# Binding a loop-rich surface on a DUF2190 family protein

How does a small protein grip a surface made mostly of loops? This site on a DUF2190 family protein mixes proline, alanine, leucine and valine with acidic side chains and exposed backbone. A binder has to cover the nonpolar atoms while replacing the hydrogen bonds that polar groups give up on leaving water.

Target sequence: MQAQFVHDGKAVDFTPTVDVAVGSIVIQGDLVGITKRDIKAGSLGSIAVEGVFDIPKDPALAVEFEAGTKVYVDEDGAVVADDVGTTYLGKVVNDAAATDSFVRVRLSQ

Starting design, a 72-residue minibinder: GYIVEEMKEAQLGFILFKMYDLNKEEYFYASAKYENGELKLTFYRPGYSKMKVSEETEREVRKIVEEALRNQ

This is the structural model for those sequences.
Amino acid sequence: MQAQFVHDGKAVDFTPTVDVAVGSIVIQGDLVGITKRDIKAGSLGSIAVEGVFDIPKDPALAVEFEAGTKVYVDEDGAVVADDVGTTYLGKVVNDAAATDSFVRVRLSQ
Amino acid sequence: GYIVEEMKEAQLGFILFKMYDLNKEEYFYASAKYENGELKLTFYRPGYSKMKVSEETEREVRKIVEEALRNQ
């Protein structure tokens, strides 16, 4: 058997079992992606597995993120610095101040 | 017991408390906000992932946080 090219792999197929809103972080084992449109339960959609995204910071935290550092996503979809019980998300692109509403992350695997 | 090492304003009226557990010699965070007259508390590990605490820990920390907020 030989490997065959399918596509460039910038997004991968995803069929959710429940309705999924645009901008949702989807975790498939060690693979992480973000939806770029609403996807109805049972319908074929896709998740972006690369790209730069602005992801909301938890408003309850006065947390700072430093550009170039690794960040992870917990089971609730929150961006954290803790790698225990989380999934690697990517690296911070710009410093995020304690008062910023979003953190800019480049997705990587 | 617990002591407050730092207090820092977060977004949307939350205040983040850096707490030190004197028995375990470890720190954690408690984020606090009054909503509809009730104090909402959420607990976080040093790396900012959410954590669960016992009812006793929650009660003890709530009292400390309420006193600290009253004295601001």
């Amino acid at each position: 058997m030989q490997a065959q090219f399918v596509h460039d792999g910038k997004a991968v197929d995803f069929t959710p079992t429940v309705d999924v809103a645009v901008g949702s972080i989807v975790i498939q084992g060690d693979l992480v992606g973000i939806t770029k449109r609403d996807i109805k339960a049972g319908s074929l959609g896709s998740i972006a597995v690369e790209g730069v995204f602005d992801i909301p910071k938890d408003p309850a935290l006065a947390v700072e993120f430093e550009a170039g550092t690794k960040v992870y996503v917990d089971e609730d979809g929150a961006v954290v610095a803790d790698d225990v019980g989380t999934t690697y998300l990517g690296k911070v692109v710009n410093d995020a101040a304690a008062t910023d509403s979003f953190v800019r992350v480049r997705l990587s695997q | 017991g617990y002591i407050v090492e730092e207090m820092k304003e977060a977004q949307l009226g939350f205040i983040l408390f850096k707490m030190y557990d004197l028995n375990k010699e470890e720190y954690f965070y408690a984020s606090a906000k009054y909503e509809n007259g009730e104090l909402k508390l959420t607990f976080y590990r040093p790396g900012y992932s959410k954590m669960k605490v016992s009812e006793e820990t929650e009660r003890e920390v709530r009292k400390i946080v309420e006193e600290a907020l009253r004295n601001q």

All structures and effects on binding here are computed predictions, not experimental measurements. Mutations always refer to the binder, and each candidate is built from the best design so far. Only mutations that improve on that design are carried forward.

## 1. K33R

With K33R, the binder is predicted to underperform the starting design. Binder Lys33, on strand 3, has no lasting contact with the target, and arginine preserves its charge. Even so, the candidate cannot be placed reliably on the target, a result the contacts do not explain.

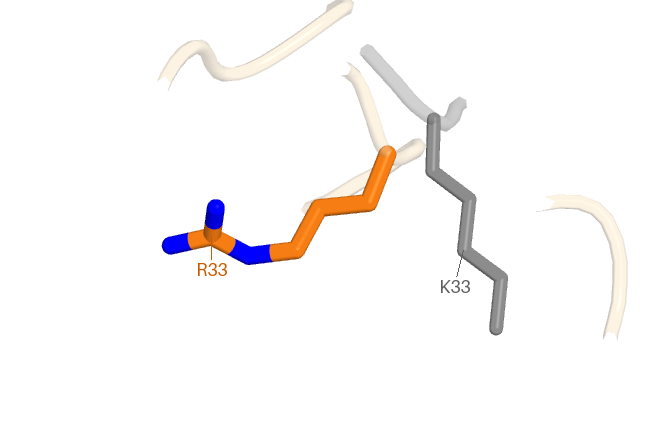
K33R overlaid on the earlier pose, with the old side chain gray and the new one orange; target residues, blue elsewhere, are too distant to draw. Only one of the repeated predictions is pictured each time, with dashes for its possible hydrogen bonds; only those that persist from model to model count as bonds in the text.

## 2. S31Q and K50Y

S31Q with K50Y is flagged for a predicted loss of affinity. Binder Ser31, on strand 3, rests against target Ala60 and hydrogen-bonds to its backbone, while binder loop residue Lys50 grazes target Asp76. The candidate has no dependable binding geometry. Glutamine may be too long to reproduce serine's bond, but the lost positive charge could also matter.

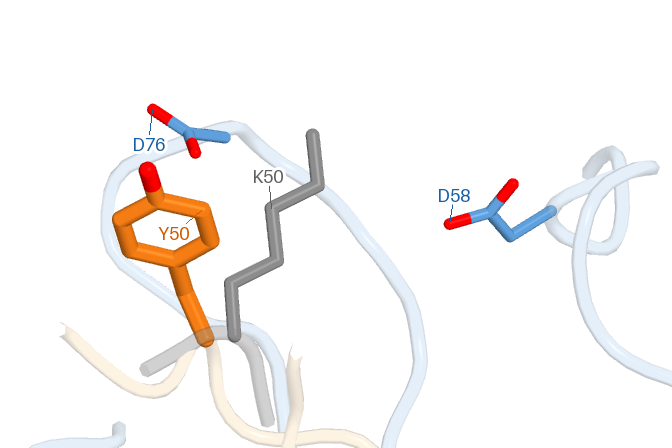
K50Y on the earlier pose, with target Asp58 and Asp76.

## 3. L12M and Y44H

The predicted consequence of L12M with Y44H is weakened binding. Binder Leu12, in a loop, lies against target Pro59, and binder Tyr44, on strand 4, against target Leu61. The new contacts are uncertain. A more flexible methionine or a smaller, more polar histidine might cover these nonpolar residues less well.

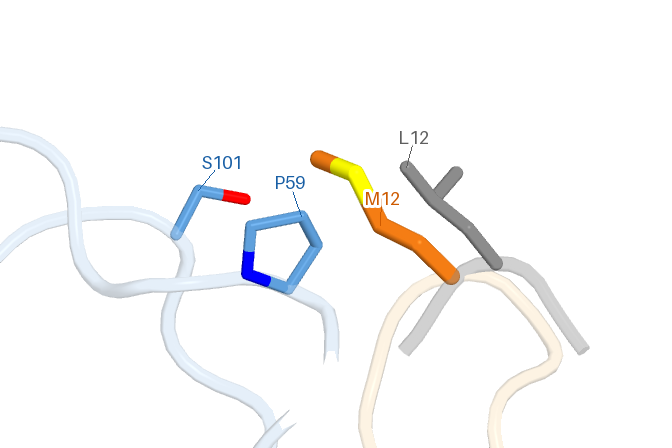
L12M on the earlier pose, with target Pro59 and Ser101.

## 4. Q11Y and L12V

The candidate carrying Q11Y and L12V is modelled as affinity-lowering. Binder Gln11, on strand 1, touches target Pro59, pairs with it backbone to backbone, and hydrogen-bonds to the backbone of target Asp100. No clear pose emerges after the change. Tyrosine may fit this polar role poorly, or the shorter valine may fall short of the proline.

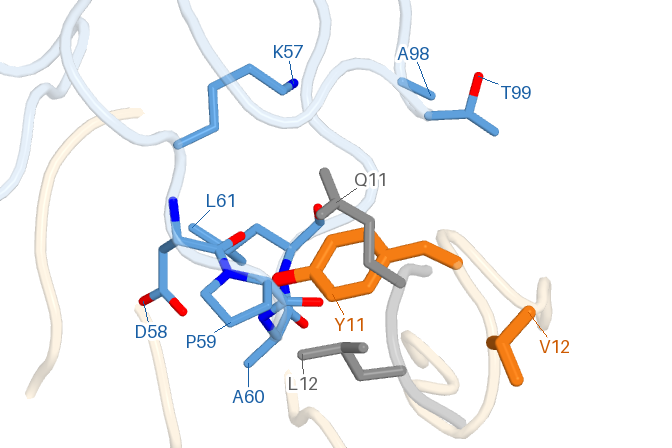
Q11Y and L12V on the earlier pose, with target Lys57 through Leu61, Ala98 and Thr99.

## 5. K8L and A10V

Adding K8L and A10V is expected to make binding weaker. On binder strand 1, Lys8 touches target Ala62, and Ala10 nestles against target Ala60, Leu61 and Ala62. The candidate's placement is unresolved. Branched valine could crowd a space suited to a methyl group, although its effect cannot be separated from losing the lysine.

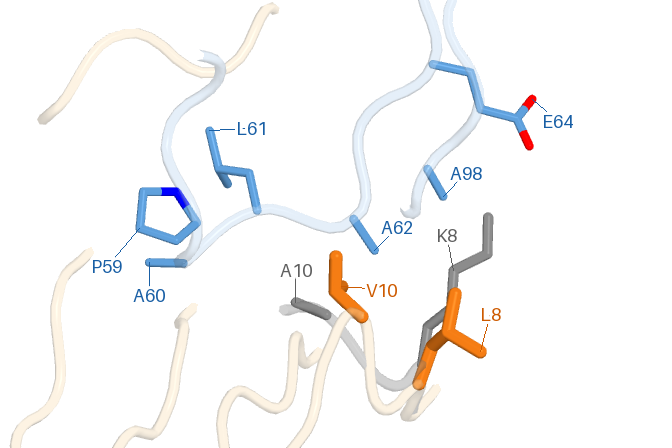
K8L and A10V on the earlier pose, with target Pro59 through Ala62, Glu64 and Ala98.

## 6. K8H

Assessed alone, K8H is predicted to underperform the best design so far. The contact between binder Lys8 and target Ala62 gives way to an uncertain pose. Histidine is shorter and mostly neutral, so lysine's reach or charge may be useful here.

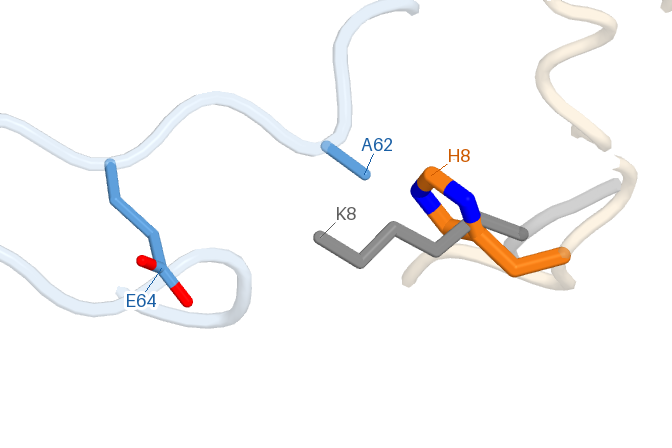
K8H on the earlier pose, with target Ala62 and Glu64.

## 7. L12I and G47E

For L12I with G47E, the prediction flags a loss of affinity. Binder Leu12 covers target Pro59, while binder loop residue Gly47 makes backbone-to-backbone hydrogen bonds with target Ala81 and Asp82. Neither replacement can be located with confidence. Glutamate could distort the loop or repel the aspartate, and isoleucine's branching may also fit less well.

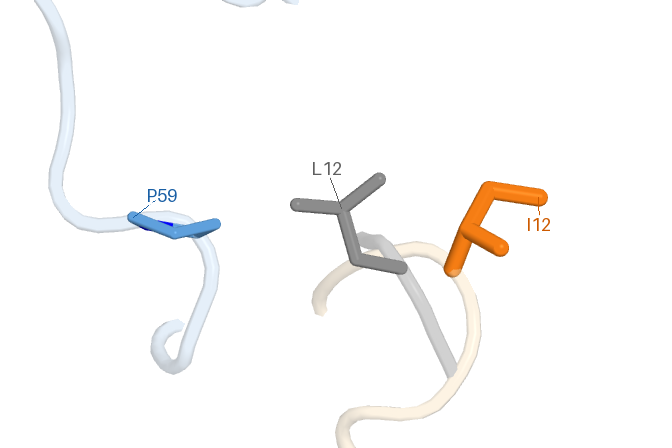
L12I on the earlier pose, with target Pro59.

## 8. L16Y

The computed consequence of L16Y is weaker binding. Binder Leu16, on strand 2, makes a hydrophobic contact with target Leu61, whereas the tyrosine candidate finds no convincing fit. A long, rigid aromatic side chain may be more than this space accepts.

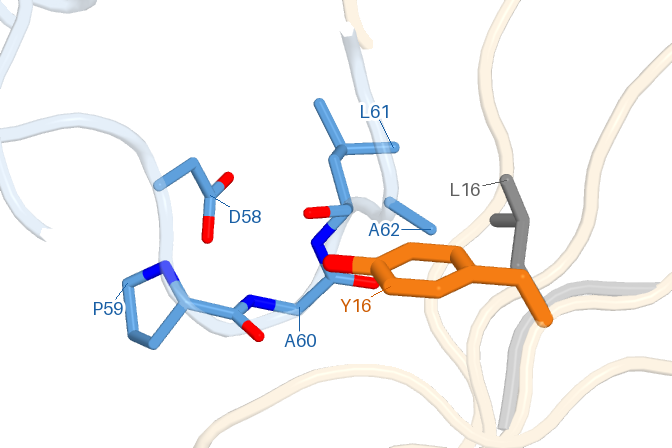
L16Y on the earlier pose, with target Asp58 through Ala62.

## 9. K50A

K50A is predicted to be affinity-lowering. Binder Lys50 only brushes target Asp76, yet with alanine the bound arrangement is poorly defined. Opposite charges attract without close packing, so the lysine may contribute more than its light touch suggests.

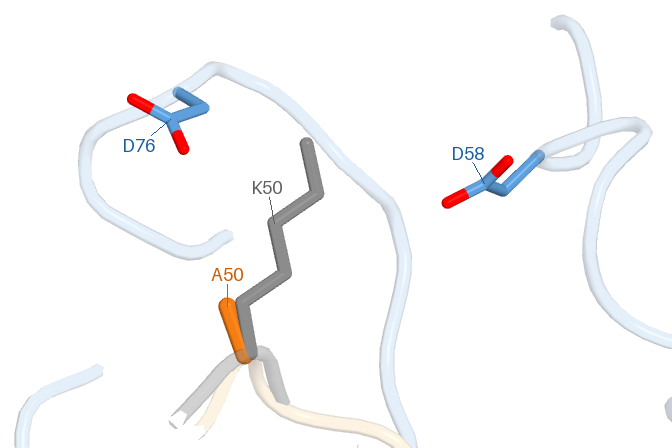
K50A on the earlier pose, with target Asp58 and Asp76.

## 10. S49N

Adding S49N is expected to loosen binding. Binder loop residue Ser49 sits against target Asp82 and hydrogen-bonds to it, but no trustworthy contacts can be assigned to asparagine. An amide can also donate hydrogen bonds, so the difficulty may be its size or geometry.

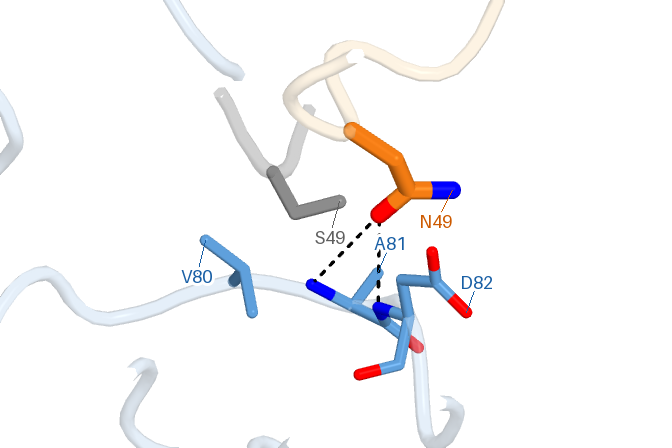
S49N, with target Val80, Ala81 and Asp82.

## 11. L12W and Y44H

With L12W and Y44H, the binder is predicted to fall behind the best design so far. The original side chains meet target Pro59 and Leu61, respectively, and the new pose is in doubt. Both candidates containing Y44H fare worse, but each also changes binder Leu12, so neither isolates the histidine.

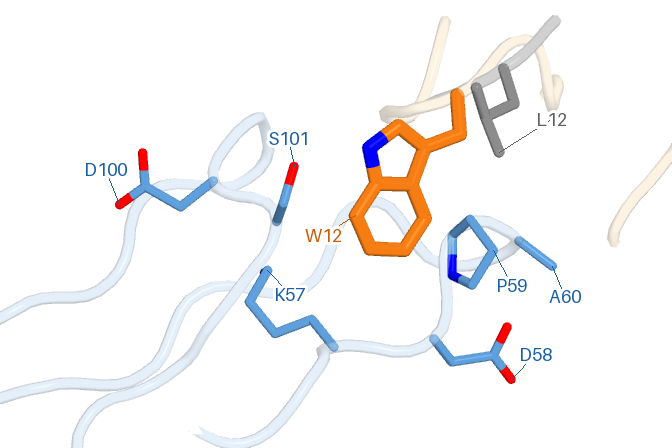
L12W on the earlier pose, with target Lys57 through Ala60, Asp100 and Ser101.

## 12. Y44K and S49H

Y44K with S49H is flagged for a computed drop in affinity. The pair removes the binder ring lying on target Leu61 and the hydroxyl bonded to target Asp82, leaving no well-defined complex. Either loss could account for the result.

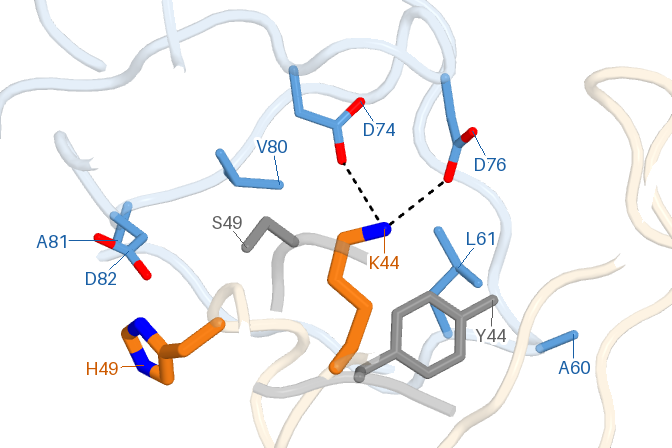
Y44K and S49H, with target residues including Leu61, Asp76 and Asp82.

## 13. Q11K and L16S

The predicted consequence of Q11K with L16S is strengthened binding, and both are carried forward. Binder Lys11 keeps the backbone pairing and packing with target Pro59. It also touches target Thr99 and bonds to that residue's backbone, in place of glutamine's bond to target Asp100.

Binder Ser16 gives up leucine's packing and only skims target Ala60 through Ala62, while binder Tyr48 trades target Leu61 for Phe65. Less bulk at position 16 may let the surfaces settle differently, but neither mutation can be credited alone.

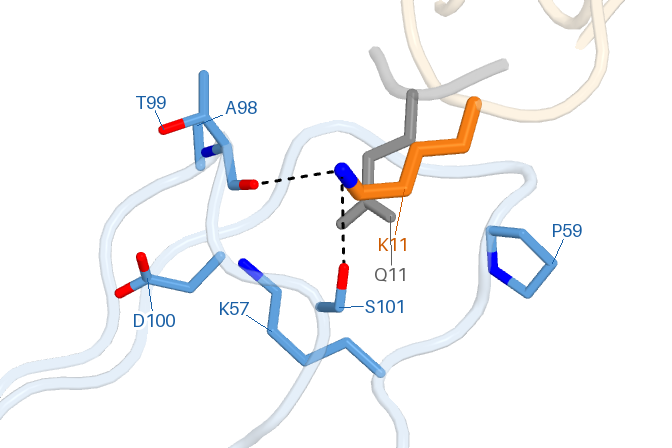
Q11K, with target residues including Pro59, Thr99 and Asp100.

## 14. T42I and Y48G

The combination of T42I and Y48G is modelled as affinity-enhancing, and both are kept. On binder strand 4, Thr42 has no stable target contact, and Ile42 just reaches target Ala60. Binder loop residue Tyr48 leans on target Val63 and Phe65, whereas glycine lightly touches target Leu61, Val80 and Asp82.

Elsewhere, binder Ser16 gains a hydrogen bond to the backbone of target Ala62, while binder Lys8 stops packing there. Binder Tyr29 and Tyr44 now meet target Leu61 and Asp58, respectively. Removing a large ring may let other groups approach, though the isoleucine could contribute too.

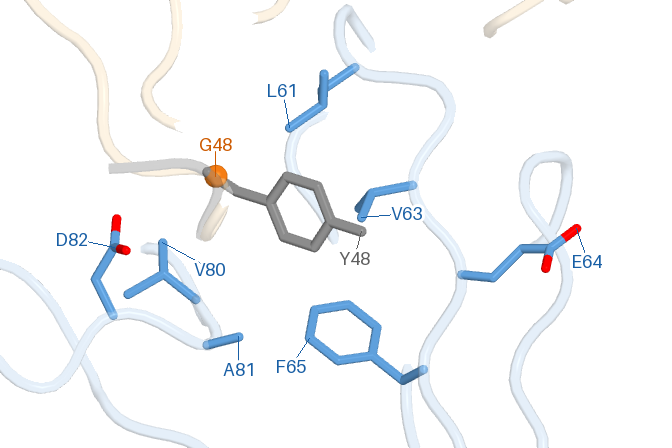
Y48G, with target residues including Leu61, Val63, Phe65 and Asp82.

## 15. F14W

Adding F14W is expected to make binding tighter, and it is retained. On binder strand 2, both the old and new rings rest on target Ala60. Binder Tyr29 gains contact with target Val63, and binder Arg45 with target Val84. Meanwhile, binder Lys8 loses a salt bridge to target Glu64, and binder Ala10 leaves target Ala62. The larger indole may help by shifting how the binder sits.

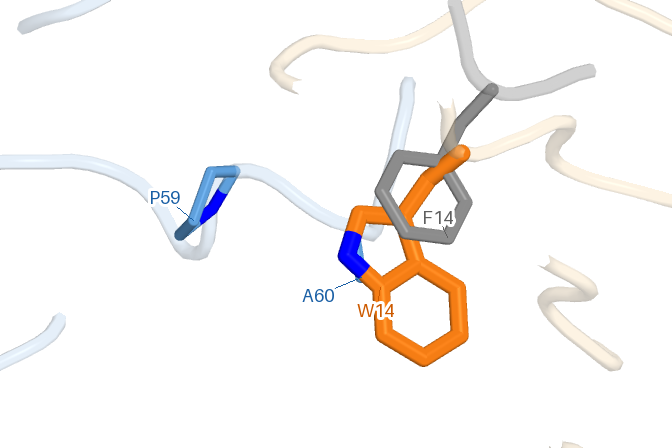
F14W, with target Pro59 and Ala60.

## 16. S31L and G47V

With S31L and G47V, the binder is predicted to underperform the best design so far by a wide margin. Binder Ser31 bonds to the backbone of target Ala60, and the backbone of binder Gly47 to target Ala81 and Asp82. The candidate has no credible placement. Leucine lacks the hydroxyl and valine restricts backbone shape, so either anchor may be disrupted.

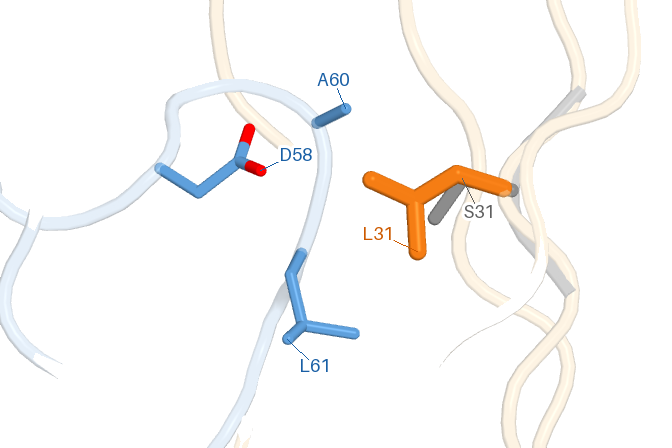
S31L on the earlier pose, with target Asp58, Ala60 and Leu61.

## 17. S31Y

S31Y is flagged for a large predicted loss of affinity. The close, hydrogen-bonded contact with target Ala60 gives way to an unresolved interface, this time through a single mutation. Tyrosine has a hydroxyl, but holds it much farther out. Together with the glutamine and leucine candidates, this suggests that binder position 31 has little spare room.

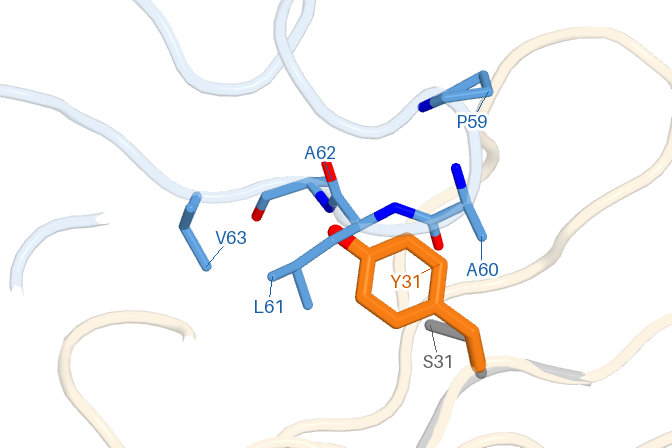
S31Y on the earlier pose, with target Pro59 through Val63.

## 18. E25G

The computed consequence of E25G is stronger binding, and the mutation is kept. Neither glutamate nor glycine at this position on binder strand 3 makes a persistent target contact, so the contacts leave the gain unexplained.

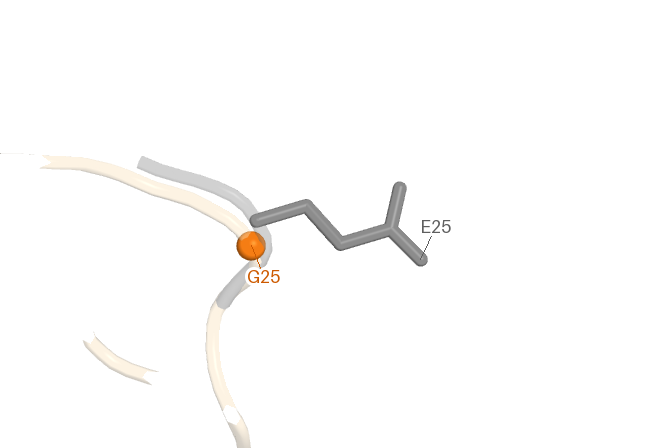
E25G, with no target residue near enough to draw.

## 19. K8Y and G48K

K8Y with G48K is modelled as strongly affinity-lowering. Binder Lys8 now only grazes target Ala62 and Ala98, while the backbone of binder Gly48 bonds to target Asp82. The new contacts cannot be established. Lysine at position 48, like the earlier tyrosine, may hinder a loop shape that glycine allows. However, every candidate replacing binder Lys8 also fares worse.

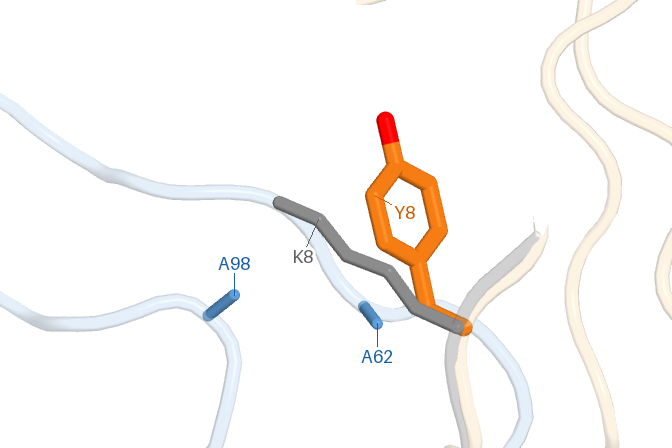
K8Y on the earlier pose, with target Ala62 and Ala98.

## The resulting design

The best design overall is candidate 18, which carries Q11K, F14W, L16S, E25G, T42I and Y48G. It is predicted to bind far better than the starting design, and its interface is modelled with confidence.

Final sequence: GYIVEEMKEAKLGWISFKMYDLNKGEYFYASAKYENGELKLIFYRPGGSKMKVSEETEREVRKIVEEALRNQ

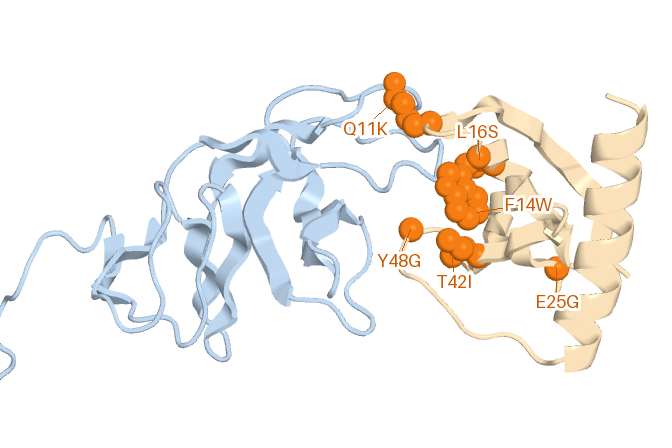
The final complex, with the target pale blue, the binder pale orange and the side chains that differ from the start as orange spheres.

## What this target wants from a binder

Along the target loop from Asp58 to Val63, the predictions favor nonpolar cover combined with short hydrogen bonds. Binder Leu12 covers target Pro59, while binder Ala10 and the large ring of Trp14 meet target Ala60. Aromatic binder residues Tyr29 and Tyr44 share target Leu61, with Tyr44 also bonding to target Asp58. Small serines at binder positions 16 and 31 bond to the backbone of target Ala62 and Ala60, respectively. Binder Lys11 pairs its backbone with target Pro59 and extends its long side chain to target Thr99.

Around target Ala81 and Asp82, they favor a binder loop with little bulk. Its Gly47, Gly48 and Ser49 supply hydrogen bonds, flanked by binder Arg45 against target Val84 and binder Lys50 in a salt bridge with target Asp76.

Single mutations argue against tyrosine at binder positions 16 and 31, histidine at 8, arginine at 33, asparagine at 49 and alanine at 50. Paired mutations suggest, less firmly, leaving binder Ala10, Leu12, Tyr44 and both loop glycines alone. Overall, the predictions favor rings over the target's nonpolar side chains and small residues where the binder comes closest to its backbone.